# Side-chain replacements in a nanobody against a BppU N-terminal domain

An arginine on a β-strand, flanked by hydrophobic residues, marks the site examined here. The target is a BppU N-terminal domain-containing protein from a Gammaproteobacteria bacterium, possibly a single domain of it. Binding was never measured: all structures and outcomes come from computational prediction.

Target sequence: MASCAEEIHVGDIGTVFRIALTDCDVAVDLTGATTLEIIFLKPDATSVTKTATLFGVATDGVIQYSTIADDLDTAGIWKMQAKITLPTGTWSSDVEKFRVYTNLV

Starting nanobody: QVQLQESGGGLVQAGGSLRLSCAASRSLSRFLSMNWYRQPPGMQRELVATILSNGATNYADSVKGRFTISRDRARNTVYLQMNSLKPEDTGVYYCNAISKIATPPGGGEYWGQGTQVTVSS

Modelled complex:
């Protein structure tokens, strides 16, 4: 199939990352969360933590982050993981991987 | 680009069952959610069922207990099992997918072309 604009390149702005949190195949209710974060691990092993927002309603257990200038600064395989603080404790999602491609210039 | 193709629609008698399929051209693992919408004749399109990447499901009140959304990751396909069908379930059913990662412009939302479901009394 033809490639679409879903490939991520260094320097892209406005790329949205969404993570659904689950506890044994049940969505984590994010109502009352004090922090919503996505941790990005770069190919060079540098980590960056970004403040995320809800996607949809809190009971769906989904957070998202839209990139700004200089966020996607390294080509290669990245990892991301959600980290949530609730009154009941801190929760982390499974790790997801994605690739960022180089540009010609 | 993600392509979504619905199938399984048709004419069915009230009380009957149908199973709709939505085949995706990409791995389901790239999607945050897969959704079924329907558009009754002369009405606005409405959300019917959702399955999230984490396995959570949600249904419109009008279909709870009668419809079940499920998926087959190996076949990149999402299903809508529709039981105890009623004439008011008549409409065009659309498959919809939201990507986990979306680049501008599109926002990572994809639609199929729809499949007609007609429930006769």
């Amino acid at each position: 199939m033809a490639s679409c604009a879903e490939e991520i390149h260094v320097g892209d702005i406005g790329t949205v990352f969404r993570i659904a949190l689950t506890d044994c195949d049940v969505a984590v209710d994010l109502t009352g969360a004090t922090t919503l974060e996505i941790i990005f691990l770069k190919p060079d092993a540098t980590s960056v933590t970004k403040t995320a927002t809800l996607f949809g309603v809190a009971t769906d257990g989904v957070i998202q982050y839209s990139t700004i200038a200089d966020d996607l600064d390294t080509a290669g395989i990245w990892k991301m993981q959600a980290k949530i603080t609730l009154p009941t404790g801190t929760w982390s999602s499974d790790v997801e991987k994605f690739r960022v491609y180089t540009n010609l210039v | 680009q993600v392509q979504l193709q619905e199938s399984g629609g048709g004419l069915v008698q009230a009380g009957g069952s149908l199973r709709l399929s939505c085949a995706a051209s990409r791995s389901l693992s790239r999607f945050l959610s897969m959704n079924w919408y329907r558009q009754p004749p002369g009405m606005q399109r409405e959300l019917v069922a959702t399955i999230l990447s984490n396995g959570a499901t949600n249904y419109a009140d009008s279909v709870k207990g009668r419809f079940t959304i499920s998926r087959d990751r190996a076949r990149n396909t999402v299903y809508l099992q529709m039981n105890s069908l009623k004439p008011e379930d008549t409409g065009v059913y659309y498959c919809n997918a939201i990507s986990k990662i979306a680049t501008p412009p599109g926002g990572g939302e994809y639609w199929g072309q729809g499949t007609q479901v007609t429930v006769s009394s």

Numbering is sequential along each chain, without an antibody scheme, and every replacement is in the binder. Initially, its CDR3 pairs backbone to backbone with target Val16 and Arg18, while binder Ile101 rests against target Ile8, Phe17, Met80 and Phe98. CDR1 and CDR2 touch the neighbouring surface.

## Round 1. R30S/G55D

For R30S/G55D, predicted affinity is similar to that of the running best, here the starting design. CDR1 Arg30 gives up a salt bridge to target Glu6, and CDR2 position 55 stops grazing target Asp25. The salt bridge appears dispensable, and neither replacement is kept.

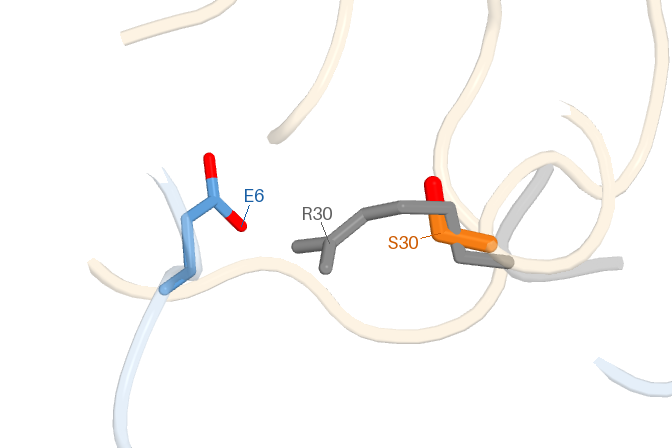
R30S near target Glu6, with the old side chain gray, the new one orange and target residues blue. The close-ups each come from a single predicted structure, whose polar contacts are dashed; only those that persist from model to model count as bonds in the text.

## Round 2. A102S/T103Q

With A102S/T103Q, the binder is expected to outbind the running best. In CDR3, Ser102 preserves the backbone pairing with target Val16 and adds a hydrogen bond to Arg18. Where Thr103 only lay against target Thr15, the longer Gln103 also hydrogen-bonds to Thr15, Asp12 and the Glu7 backbone. Either polar group may contribute, and both are carried forward.

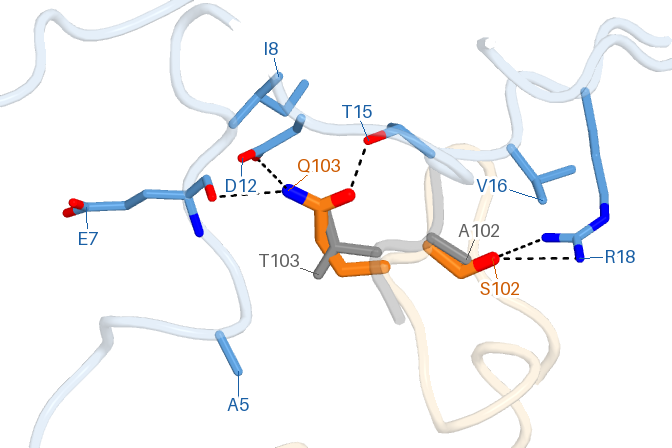
A102S/T103Q with target Glu7, Asp12, Thr15, Val16 and Arg18.

## Round 3. I101L/Q103M

If tested, I101L/Q103M should come out far behind the running best, according to the model. No reliable binding mode emerges. Leucine reshapes the CDR3 side chain facing target Ile8, Phe17 and Phe98, while methionine lacks the hydrogen-bonding amide of Gln103. Either could be responsible, and both are discarded.

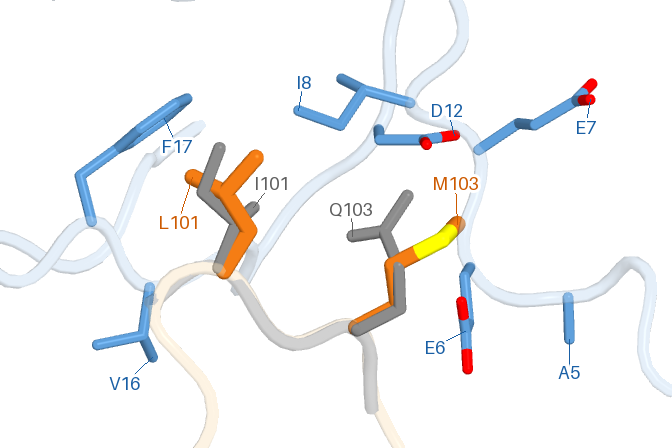
I101L/Q103M with target Glu7, Ile8, Asp12 and Phe17.

## Round 4. I101F

Against the running best, I101F is predicted to lose on binding. The complex again cannot be placed with confidence. Since phenylalanine is also hydrophobic, the target patch probably selects for shape as well, so binder Ile101 stays.

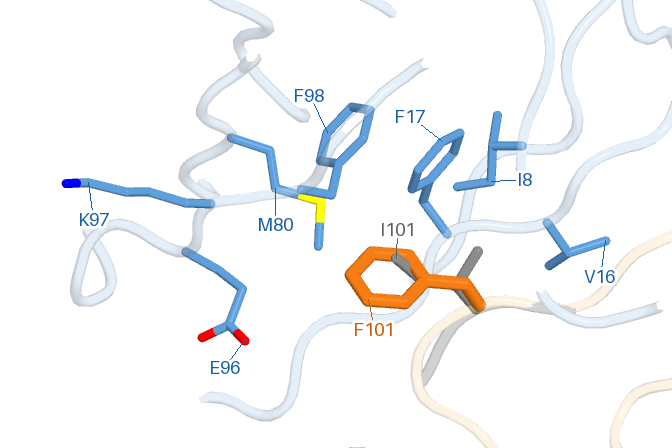
I101F with target Ile8, Phe17, Met80 and Phe98.

## Round 5. L32F

Variant L32F has much lower computed affinity than the running best. CDR1 Leu32 nestles against target Arg18, Ile19, Ala20 and Val62, whereas the variant has no dependable pose. A rigid ring may be too bulky here, and it is not adopted.

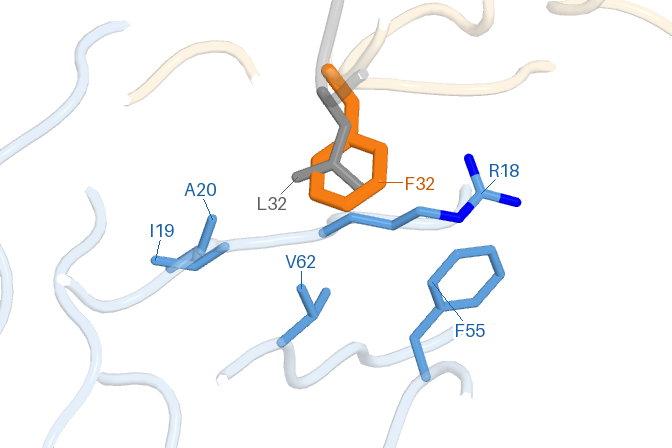
L32F with target Arg18, Ile19, Ala20 and Val62.

## Round 6. S99L

With S99L included, the binder is predicted to outperform the running best. This CDR3 position hydrogen-bonds to target Arg18 through its backbone both before and after. Elsewhere, binder Arg30 gains a salt bridge to target Glu7, and binder Asn54 no longer packs against target Thr22. These shifts do not clearly explain the gain. Leu99 is kept.

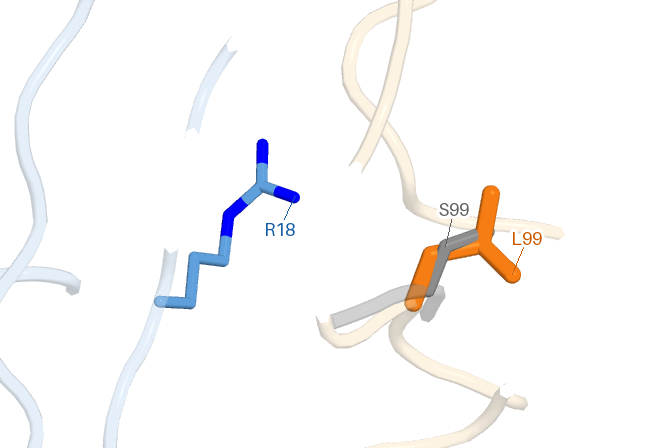
S99L beside target Arg18.

## Round 7. L32I/N54S

L32I/N54S is expected to finish ahead of the running best. Ile32 retains leucine's partners and adds target Phe55, while CDR2 Ser54 touches target Thr22 in place of asparagine's hydrogen bond. Binder Leu52 and Asn58 now engage target Asp60, and binder Ile98 meets target Arg18. Closer seating of the loops may explain the gain, and both replacements are retained.

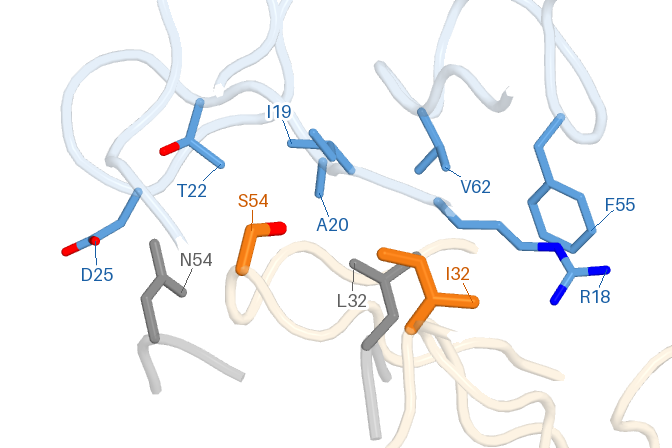
L32I/N54S with target Arg18, Ala20, Thr22, Phe55 and Val62.

## Round 8. I32V/P104T

I32V/P104T likely loses heavily to the running best on predicted binding. The shorter Val32 misses target Phe55, and CDR3 Thr104 only brushes target Gly14, against which proline sat. Binder Ser102 also loses its hydrogen bond to target Arg18. Both loops seem to fit less closely, and the pair is dropped.

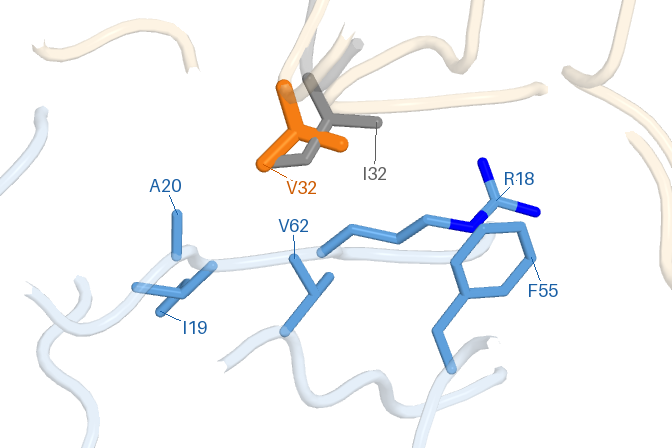
I32V with target Arg18, Ile19, Ala20, Phe55 and Val62.

## Round 9. I32L/L99E

For I32L/L99E, modelled affinity is lower than for the running best. Leu32 loses target Phe55, and binder Leu52 leaves target Asp60. Glu99 keeps the backbone hydrogen bond to target Arg18 but forms no salt bridge with it. Poorer packing or the added charge could be the cause, and neither replacement is kept.

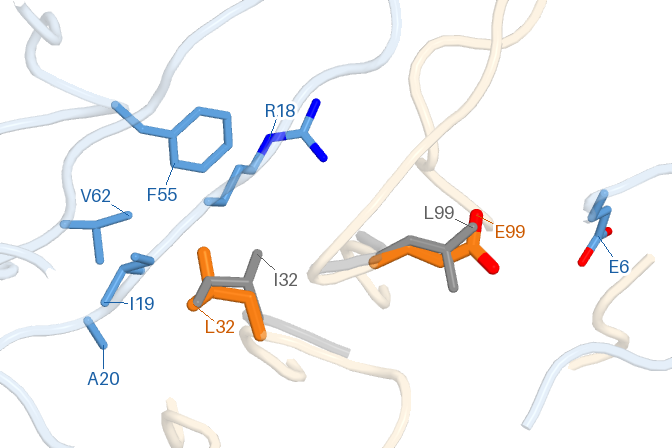
I32L/L99E with target Glu6, Arg18, Phe55 and Val62.

## Round 10. L52A/G107Y

A binder carrying L52A/G107Y is predicted to fall far short of the running best. Its pose is uncertain. Alanine trims the CDR2 side chain lying against target Asp60, and tyrosine may crowd the place where the backbone of CDR3 Gly107 bonds to target Arg18. Both are set aside.

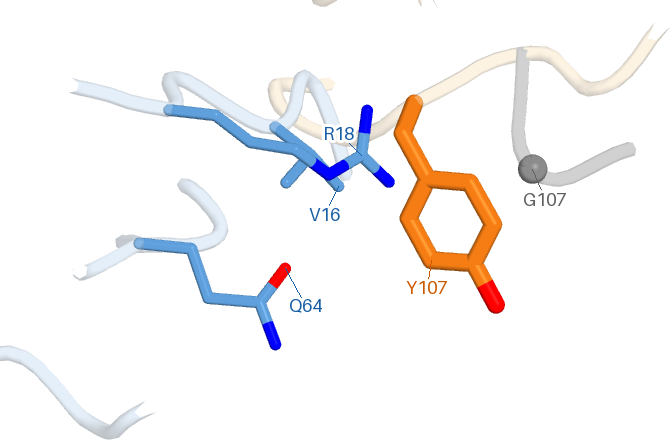
G107Y, laid onto the earlier design's pose, with target Val16, Arg18 and Gln64.

## Round 11. S33G/I101P

In the model, S33G/I101P comes out far behind the running best. No convincing complex forms. CDR1 Ser33 only skims target Phe55, but binder Ile101 contacts target Phe17, Met80 and Phe98. Proline, lacking a backbone NH, could disturb the strand pairing as well as this packing, although glycine's flexibility may also matter. Neither is retained.

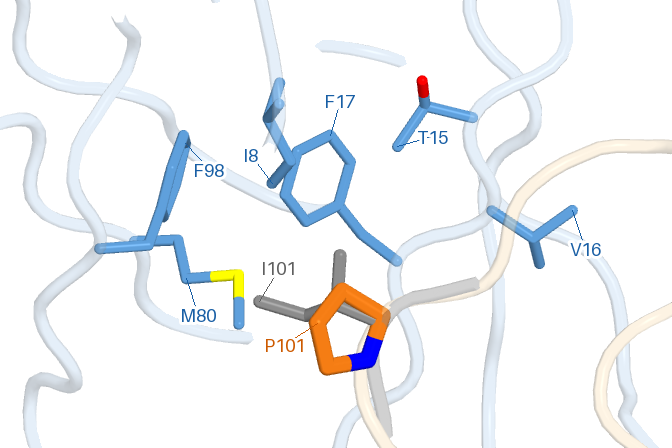
I101P with target Val16, Phe17, Met80 and Phe98.

## Round 12. P104T

Against the running best, P104T alone is expected to lose on binding. Threonine makes only glancing contact with target Gly14, and binder Ser102 and Gly107 lose their hydrogen bonds to target Arg18. Proline may hold CDR3 in shape, and it stays. The larger loss in round 8 suggests that Val32 carried its own cost.

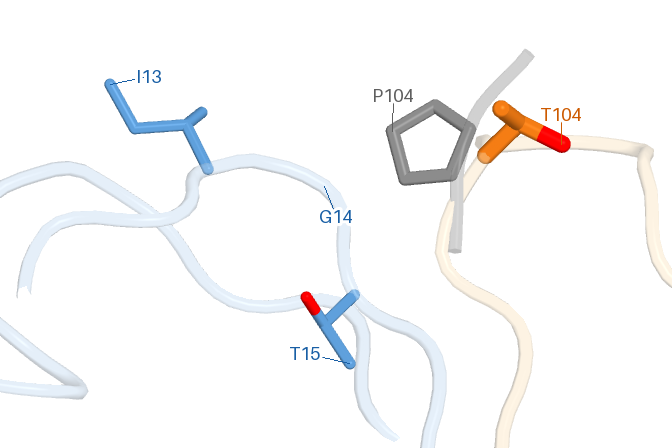
P104T with target Ile13, Gly14 and Thr15.

## Round 13. A56R

Variant A56R has higher predicted affinity than the running best. CDR2 Ala56 scarcely reaches target Asp25 and Ala27. Arginine lies along Ala27, hydrogen-bonds to the side chain and backbone of target Thr59, and forms a salt bridge with Asp60. A long cationic side chain appears to suit this acidic, helical patch. Arg56 is carried forward, although binder Ser54 leaves target Thr22.

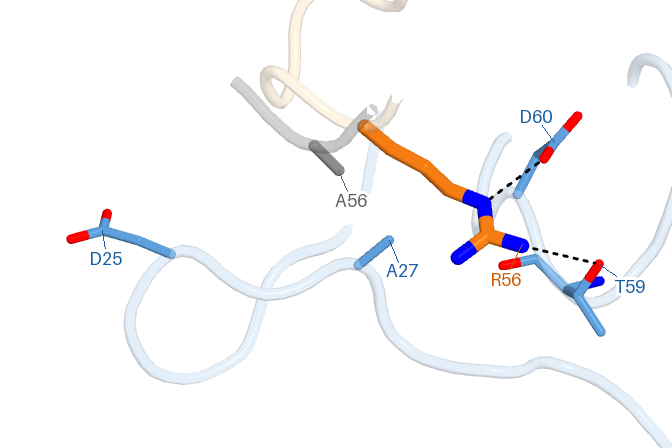
A56R with target Asp25, Ala27, Thr59 and Asp60.

## Round 14. R26L

With R26L, the binder is expected to track the running best closely. CDR1 Arg26 pairs with target Glu6 in the starting design, but by now neither it nor leucine makes a lasting contact. Arginine remains.

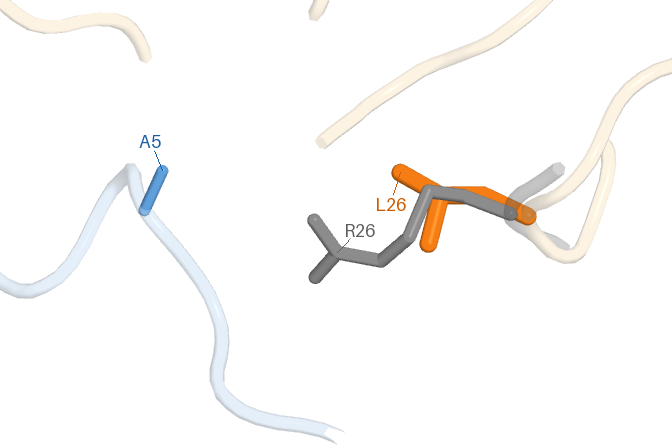
R26L near target Ala5.

## Round 15. G108T

G108T should trail the running best, by the model's estimate. CDR3 Gly108 has no stable contact, and threonine just grazes target Arg18, while binder Ile98 and Gly107 both lose hold of that arginine. The loop may need glycine's conformational freedom, so glycine stays.

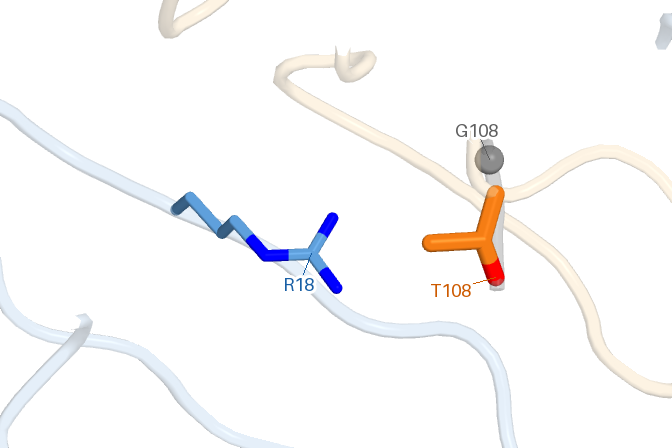
G108T beside target Arg18.

## Round 16. S102T

S102T is predicted to bind less well than the running best. Threonine keeps the backbone pairing with target Val16 but lacks serine's hydrogen bond to Arg18, from which binder Ile98 and Gly107 also disengage. The extra methyl group plausibly disturbs this close arrangement. Ser102 is retained.

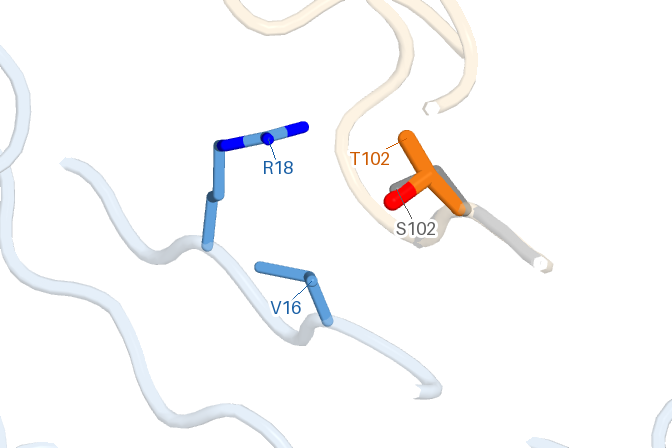
S102T with target Val16 and Arg18.

## Round 17. R26K/I32L

For R26K/I32L, computed affinity is far below that of the running best. Binder Lys26 and Arg30 gain salt bridges to target Glu6. However, Leu32 again misses target Phe55, and binder Leu52 and Arg56 lose contact with target Asp60 and Thr59, respectively. The new ion pairs apparently cannot compensate, and the variant is discarded.

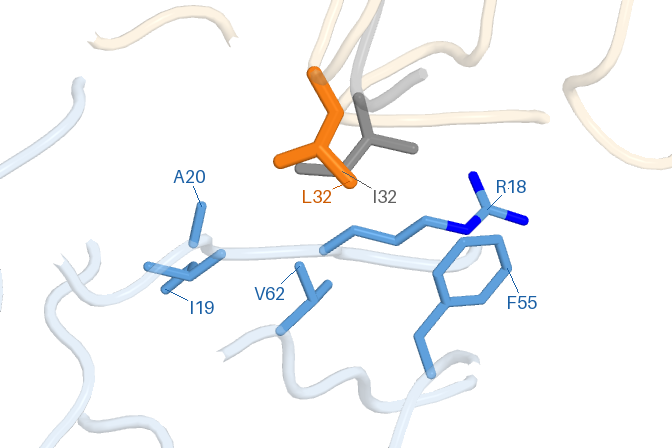
I32L with target Arg18, Ile19, Ala20, Phe55 and Val62.

## Round 18. Q103S/P104W

With Q103S/P104W, the binder is expected to underperform the running best. Ser103 bonds to the backbone of target Ala5 and, through its own backbone, to Thr15, but misses glutamine's partners Glu7 and Asp12. Trp104 hardly touches the target, and binder Ser102 and Gly107 release target Arg18. Shorter reach or the missing proline could account for this, and neither replacement is kept.

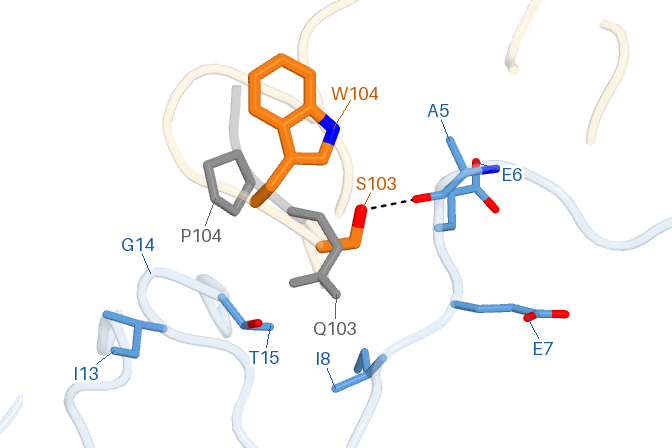
Q103S/P104W with target Ala5, Glu6, Glu7, Gly14 and Thr15.

## Round 19. Y110F

If tested, Y110F is predicted to come out level with the running best. CDR3 Tyr110 initially hydrogen-bonds to target Glu6, but here neither ring has a persistent contact. The hydroxyl seems unimportant, and tyrosine stays.

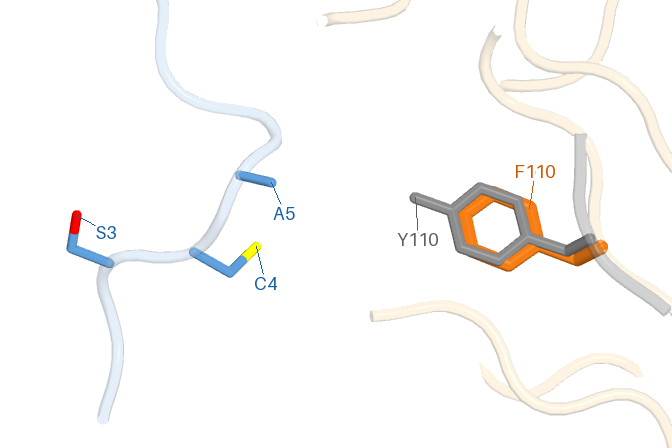
Y110F near target Ser3, Cys4 and Ala5.

## What the target favors

The best design overall carries L32I/N54S/A56R/S99L/A102S/T103Q. It has a confidently modelled interface and is predicted to bind far better than the starting nanobody.

Final sequence: QVQLQESGGGLVQAGGSLRLSCAASRSLSRFISMNWYRQPPGMQRELVATILSSGRTNYADSVKGRFTISRDRARNTVYLQMNSLKPEDTGVYYCNAILKISQPPGGGEYWGQGTQVTVSS

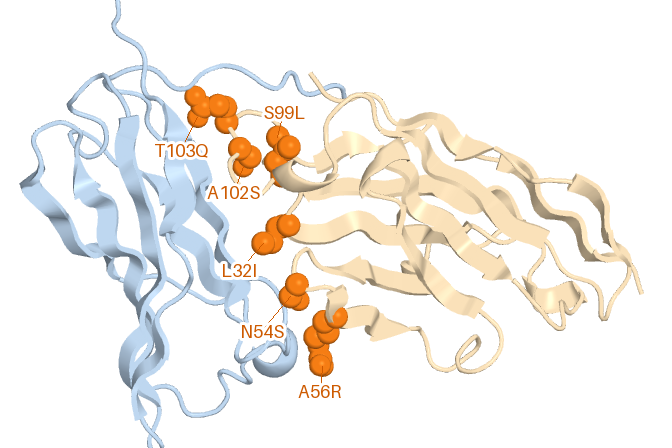
The final complex, with the target pale blue, the binder pale orange and side chains that differ from the start as orange spheres.

The predictions favor a CDR3 that pairs with the target strand at Val16 and Arg18 and surrounds the arginine using binder Ile98, Ser102 and Gly107. Binder Ile101 suits the hydrophobic patch around target Phe17, and Gln103 supplies a long polar side chain for target Glu7, Asp12 and Thr15. Pro104 and Gly108 appear to support the loop's shape, and leucine is preferred to serine at binder position 99 for unclear reasons.

Outside CDR3, the predictions favor isoleucine at binder position 32, spanning target Arg18 to Phe55, and arginine at 56, which joins binder Leu52 and Asn58 around target Asp60. They disfavor aromatic rings at binder positions 32 and 101, threonine at 102, 104 or 108, and trading the central contacts for salt bridges to target Glu6.